# Recognizing a DUF2911 domain-containing protein

A binder at this site must satisfy two kinds of chemistry at once. The target, a DUF2911 domain-containing protein from Cytophagales, presents a helix rich in hydrophobic side chains beside loops that mix aromatic rings, charges and backbone hydrogen-bonding groups. All structures and outcomes described here come from computation, and none has been measured.

Target sequence: MSKCPFKNMKMSKIRSQIGLAVLAFSLGLLTTSCNSKAEHRPSPPASDSVQVNGVSINVEYSSPGVKKRKIWGELVPYNEIWRTGANKATFLNTSGDILINGETLPKGTYAIFTIPTDSTWTIIFNEEWDQWGSYNYNQNKDIFRLIVTPSKSDFDERMKFTLTKNALTFDWEELSYELTIDTP

Starting binder: QLDEEDMSPKLRELVRKALRLQREIAQSDGGEEDLKIGMKPLAKLIAKIEAQADKEEAEEERAEAARQQ

The binder is a 69-residue miniprotein with two helices. Each variant is built on the current lead, initially the starting design, and compared with it. Replaced residues always belong to the binder.

## The first helix and its neighbours

The first variant has glutamate in place of Gln1, isoleucine in place of Leu2, methionine in place of Arg23 and alanine in place of Glu24. The predicted outcome is a large loss of affinity, with no reliable placement on the target. In the lead, Arg23 pairs with target Glu80, while Glu24 hydrogen-bonds to target Arg83, Ser134 and Tyr135. Neither new side chain can reproduce that polar chemistry, a plausible cause.

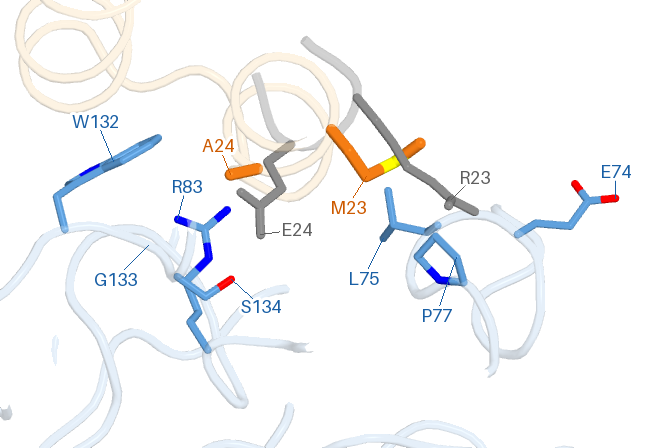
Alanine in place of Glu24 and methionine in place of Arg23 near target Pro77, Arg83 and Ser134, with old side chains gray, new ones orange and target residues blue. Each close-up shows one of several predicted models, with close polar atoms joined by dashes; the discussion ignores those that don't recur across predictions.

With proline in place of Asp6, threonine in place of Leu11, methionine in place of Leu21 and aspartate in place of Glu24, the binder is predicted to perform worse than the lead. Asp24 keeps glutamate's contacts, but the binder shifts. Met21 loses target Trp132, and binder Leu45 leaves target Tyr135. Poorer packing on these rings may be responsible.

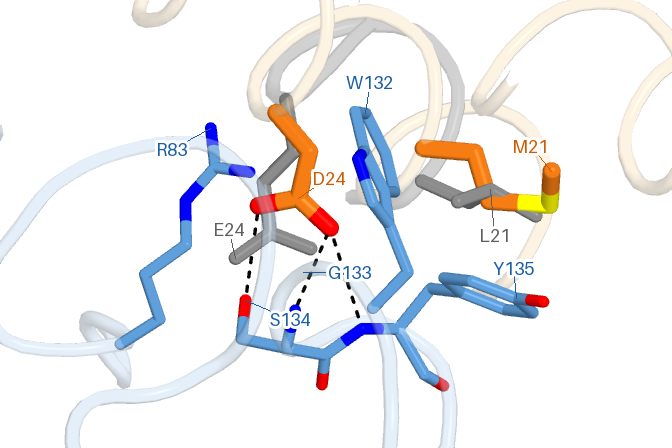
Aspartate in place of Glu24 and methionine in place of Leu21, with target Arg83, Trp132 and Tyr135.

Should the binder carry phenylalanine in place of Lys17 and tyrosine in place of both Glu50 and Glu57, its computed affinity falls. The pose is uncertain, but these rings can replace neither Lys17's hydrogen bond to target Asn136 nor Glu57's salt bridge to target Arg15.

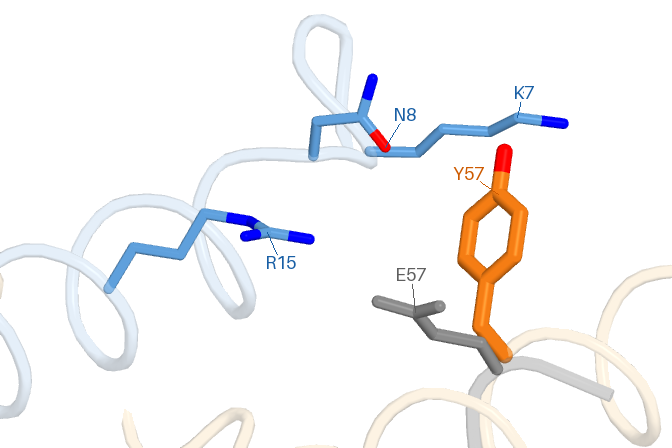
Tyrosine in place of Glu57, with target Lys7, Asn8 and Arg15.

## The flanks of the interface

A variant with phenylalanine in place of Leu2, serine in place of Gln27, serine in place of Asp54 and aspartate in place of Glu57 shows essentially unchanged predicted binding, and is not kept. In a shifted pose, Phe2 reaches target Ile18 and Ala21, and Ser27 trades packing on target Leu75 for a hydrogen bond to target Arg83. Position 54 loses its salt bridge to target Arg15, while Asp57 retains one. Gains and losses may cancel.

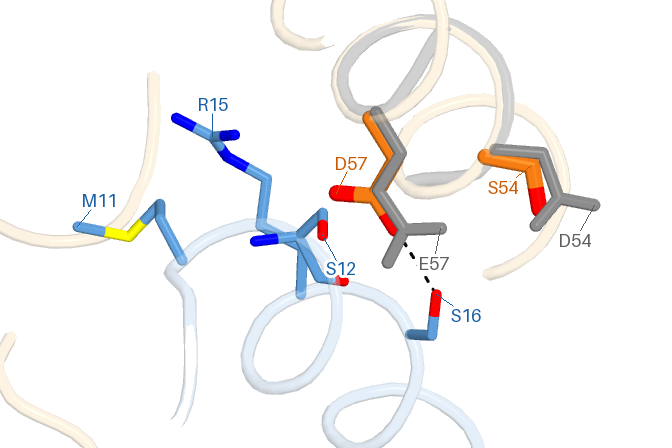
Aspartate in place of Glu57 and serine in place of Asp54 near target Ser12 and Arg15, with the old binder superposed on the new pose.

Next come glutamate in place of Leu21, tyrosine in place of Ala26 and lysine in place of Glu57. The prediction is a steep loss of affinity, without a settled pose. Glu21 puts charge where leucine lay against target Trp132 and Tyr135, and Lys57 could repel its predecessor's partner, target Arg15.

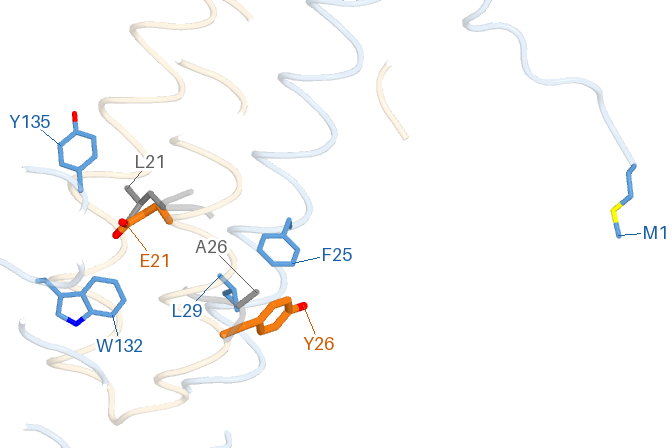
Tyrosine in place of Ala26 and glutamate in place of Leu21, with target Phe25, Trp132 and Tyr135.

The form with glutamine in place of Glu24, histidine in place of Ser28 and aspartate in place of Glu57 is expected to perform worse than the lead. Its position is unresolved. Asp57 appeared earlier without net harm, so suspicion falls on neutralizing position 24 or enlarging Ser28, which hydrogen-bonds to target Asn87.

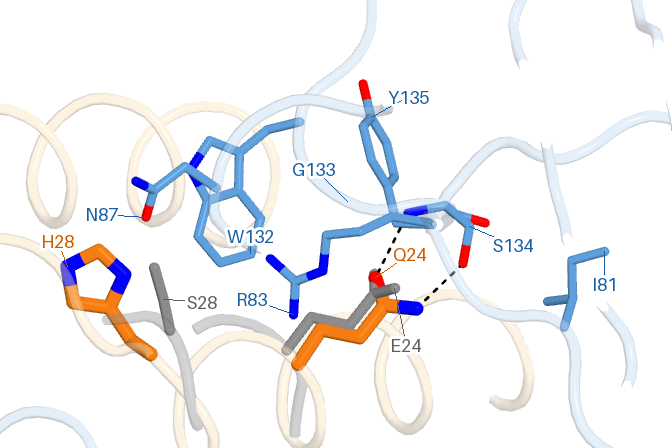
Glutamine in place of Glu24 and histidine in place of Ser28, with target Arg83, Asn87 and Ser134.

## Around the turn between the helices

If the binder takes histidine in place of Met7, serine in place of Asp29, methionine in place of Pro41 and arginine in place of Leu45, its predicted affinity drops sharply. No dependable complex emerges. Serine cannot form Asp29's salt bridge to target Arg41, and the other replacements may disturb packing on target Ile14 and Tyr135.

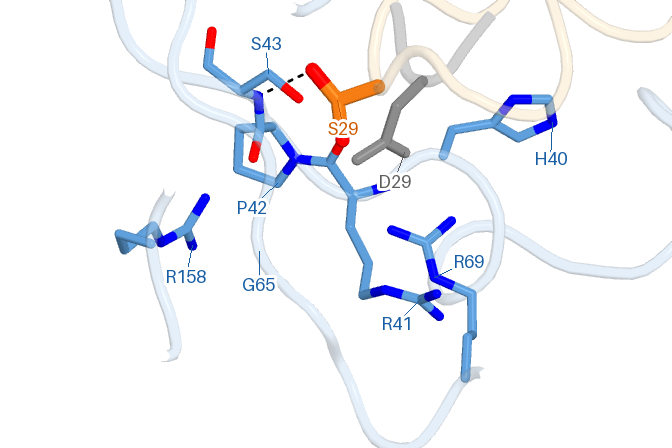
Serine in place of Asp29, with target Arg41, Pro42 and Ser43.

The variant with aspartate in place of Arg20, phenylalanine in place of Leu21, isoleucine in place of Glu24 and glutamine in place of Asp29 shows much poorer modelled binding. It finds no clear pose. The acids at 24 and 29 disappear while both original residues at 20 and 21, neighbours of target Tyr135, change, so blame cannot be apportioned.

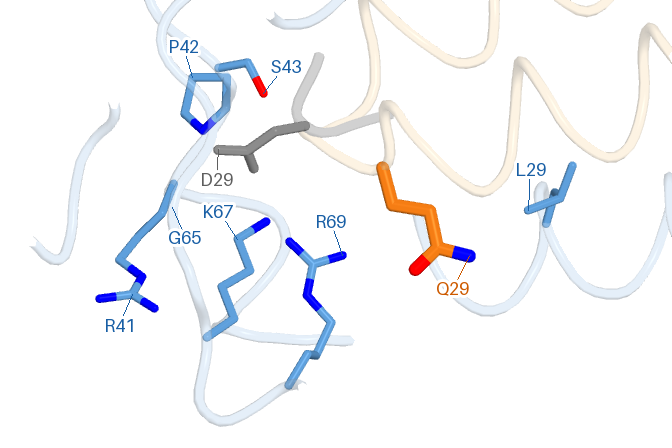
Glutamine in place of Asp29, with target Arg41, Ser43 and Arg69.

For valine in place of Glu24, leucine in place of Gln27, asparagine in place of Asp29 and glutamine in place of Glu57, the forecast is a large loss of affinity. Docking is again uncertain. Valine's side chain cannot hydrogen-bond, and the amides at 29 and 57 lack the charge that paired with target Arg41 and Arg15.

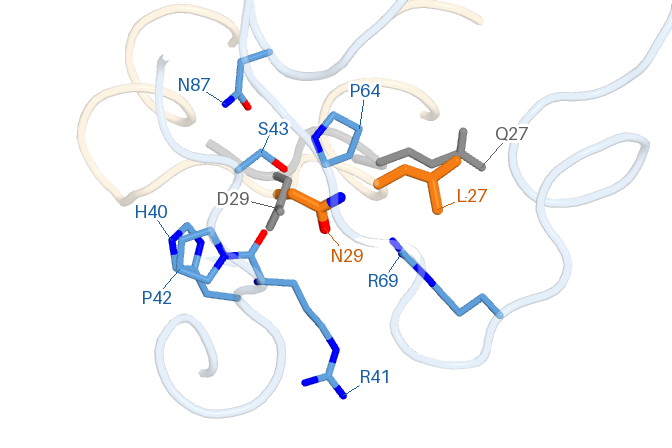
Asparagine in place of Asp29 and leucine in place of Gln27, with target Arg41, Ser43 and Asn87.

Given asparagine in place of Glu24, glutamate in place of Ile25 and threonine in place of Asp54, the binder is predicted to perform far worse than the lead. No trustworthy pose results. Ile25 ordinarily packs against target Phe25 and Trp132, where burying a carboxylate is probably costly.

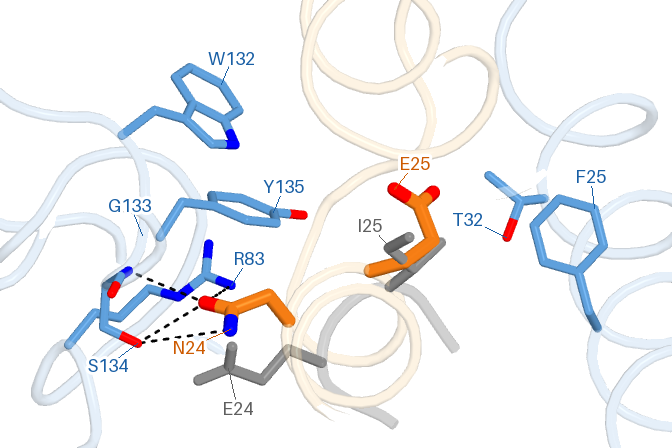
Asparagine in place of Glu24 and glutamate in place of Ile25, with target Phe25, Trp132 and Ser134.

Should it carry tryptophan in place of Gln1, lysine in place of Ser28, tyrosine in place of Asp29 and aspartate in place of Glu50, its expected affinity declines. The geometry is undetermined, but the turn becomes bulkier and more positive beside the target's arginines, which may discourage docking.

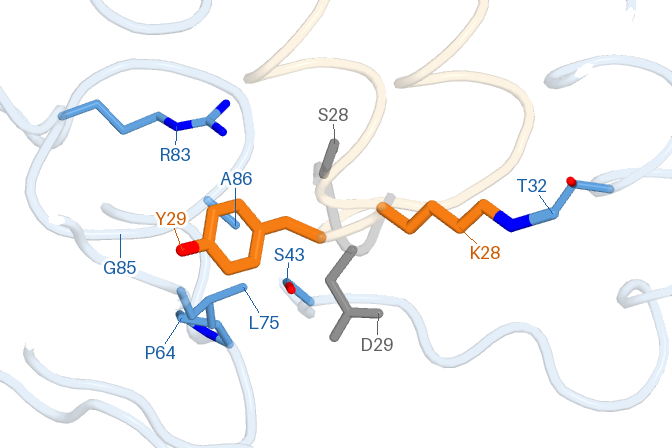
Tyrosine in place of Asp29 and lysine in place of Ser28, with target Ser43, Leu75 and Arg83.

The variant with asparagine in place of Glu24, glutamate in place of Asp29, phenylalanine in place of Leu42 and glutamine in place of Glu50 shows poorer predicted binding. Asn24 preserves the hydrogen bonds, and Phe42 reaches target Phe25. However, Glu29 pairs with target Arg69 instead of Arg41 and gives up the main-chain pairing with target Ser43. Binder Leu21 and Leu45 also lose target Trp132 and Tyr135, respectively. These losses may outweigh the new packing.

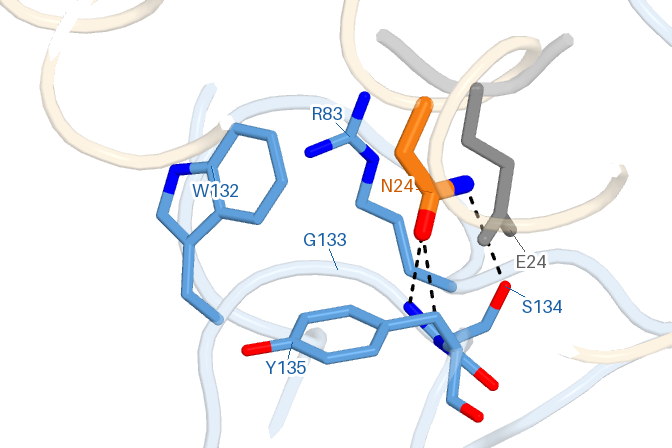
Asparagine in place of Glu24, with target Arg83, Trp132 and Ser134.

## Positions 25 and 34

Another variant has serine in place of Asp3, arginine in place of Ile25, tyrosine in place of Asp34 and glutamate in place of Ala53. The computed result is a large loss of affinity and an ill-defined complex. Charge again intrudes at hydrophobic position 25, and tyrosine may not reproduce Asp34's hydrogen bond to target Asn87.

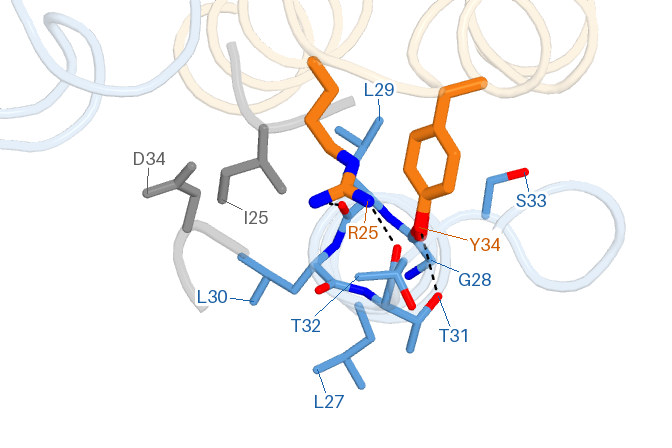
Arginine in place of Ile25 and tyrosine in place of Asp34, with target Gly28, Leu29 and Thr32.

With lysine in place of Ile25, asparagine in place of both Asp29 and Asp34, and tyrosine in place of Leu45, the binder is modelled to perform far worse than the lead. It cannot be placed reliably. Either sign of charge seems ill-suited to position 25, though the lost acids could also contribute.

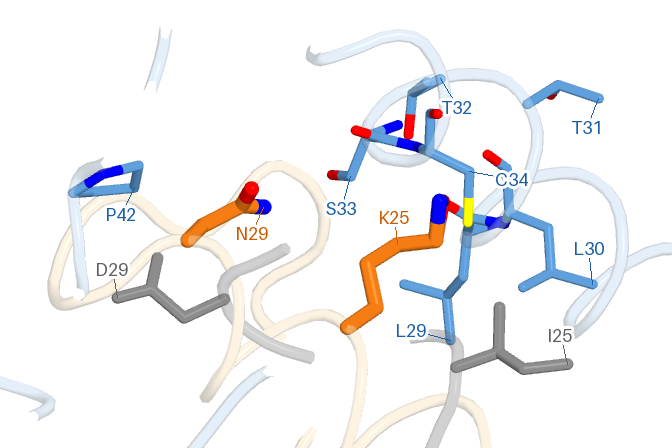
Asparagine in place of Asp29 and lysine in place of Ile25, with target Leu29, Thr32 and Pro42.

## Along the target helix

Should the binder carry isoleucine in place of Leu2, leucine in place of Asp6, aspartate in place of Glu24 and tyrosine in place of Leu42, its predicted affinity rises. This becomes the current lead. Previously unengaged positions now meet the target helix: Ile2 touches its Gln17, Leu6 its Lys10, Lys13 and Ile14, and Tyr42 its Phe25. Asp24 keeps the existing network, as it did in an earlier, poorer variant, so the added packing is the likelier explanation.

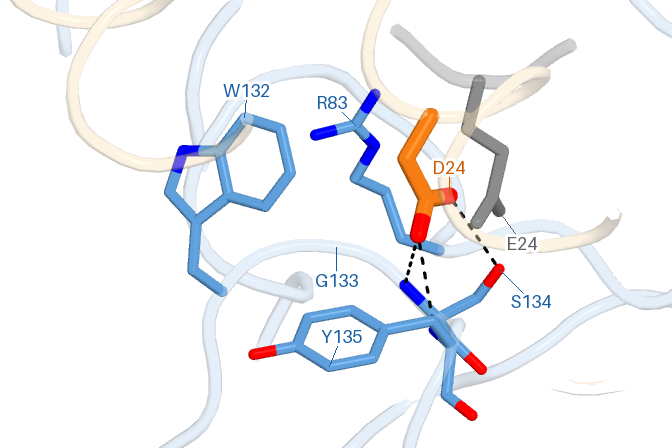
Aspartate in place of Glu24, with target Arg83, Ser134 and Tyr135.

The variant with serine in place of Asp29 and tryptophan in place of Leu11, Ile37 and Pro41 shows much poorer computed binding. The pose shifts, with Trp11 moving from target Met11 to Ile14 and Ile18, and Trp37 and Trp41 resting on target Trp132. Ser29 forfeits the lead's salt bridges to target Lys67 and Arg69, and binder Asp3 loses target Gln17. The added bulk apparently fails to compensate.

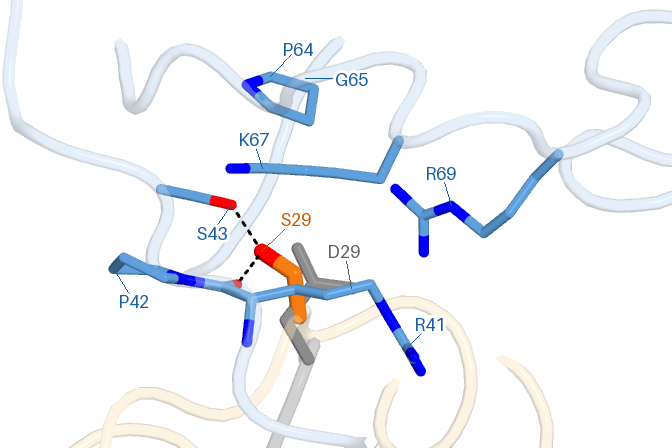
Serine in place of Asp29, with target Arg41, Lys67 and Arg69.

For leucine in place of Ala26, arginine in place of Gln27 and glutamate in place of Ile37, the prediction is a gain of affinity, and all are carried into a new lead. Leu26 covers target Phe25, Gly28 and Leu29, where alanine only grazed target Leu75. Arg27 exchanges contact with target Leu75 for packing on target Pro77 and a salt bridge to target Glu80. These matches plausibly outweigh Glu37's near-complete withdrawal from target Trp132.

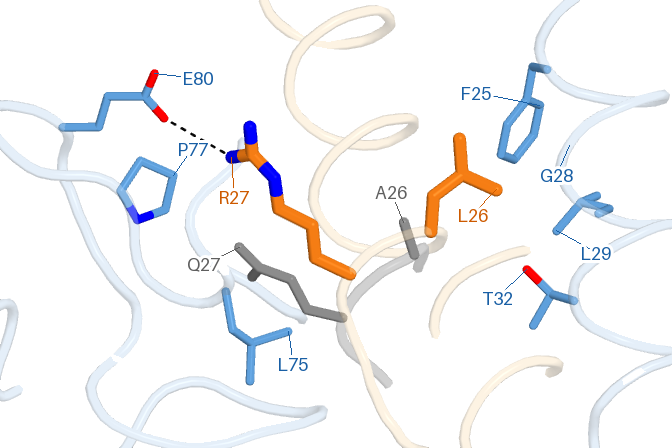
Arginine in place of Gln27 and leucine in place of Ala26, with target Phe25, Leu29, Pro77 and Glu80.

The form with histidine in place of Asp3, glutamate in place of Leu19, phenylalanine in place of Glu50 and tryptophan in place of Glu64 is predicted to perform far worse than the lead. Phe50 gains target Arg15 and Ile18, and Trp64 meets the target's amino terminus. However, His3 loses the salt bridge to target Lys13 and the side-chain hydrogen bond to target Gln17, while binder Leu11 and Val15 lose their packing. The contacts only partly explain so large a drop.

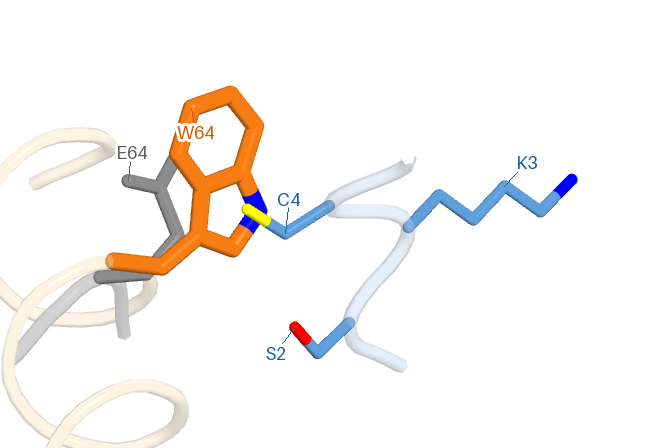
Tryptophan in place of Glu64 near target Ser2, Lys3 and Cys4, with the old binder superposed on the new pose.

## What the target asks of a binder

The best design carries Ile2, Leu6, Asp24, Leu26, Arg27, Glu37 and Tyr42. It is predicted to bind far better than the start, with a confidently modelled interface.

Final binder: QIDEELMSPKLRELVRKALRLQRDILRSDGGEEDLKEGMKPYAKLIAKIEAQADKEEAEEERAEAARQQ

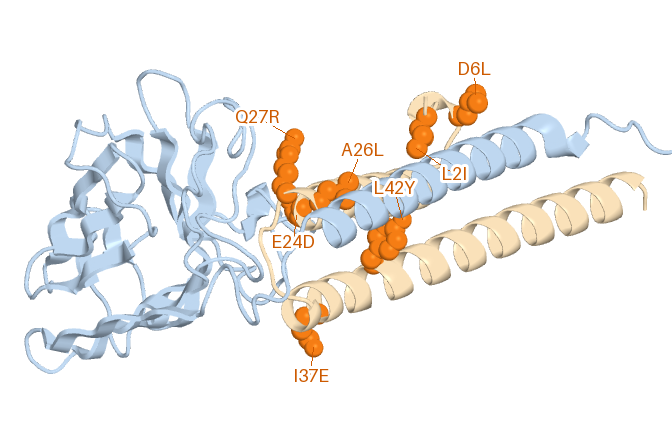
The final complex, with the target pale blue, the binder pale orange and side chains that differ from the start as orange spheres.

Because replacements always come in groups, preferences at single positions remain inferences. The predictions favor binder Leu21 and Ile25 against target Trp132 and its aromatic neighbours, with further packing from Leu6, Leu26 and Tyr42 along the target helix. They favor an acid at binder position 24, hydrogen-bonded to target Ser134 and Tyr135, and small polar residues at 28 and 34 beside target Asn87.

They also favor matched charges: binder Asp29 with target Lys67 and Arg69, Arg27 with target Glu80, Asp3 with target Lys13, and an acid at 57 with target Arg15. They disfavor charge at binder positions 21 and 25, a hydrophobic side chain at 24, replacing Asp29, and adding large aromatic groups at the expense of established polar contacts.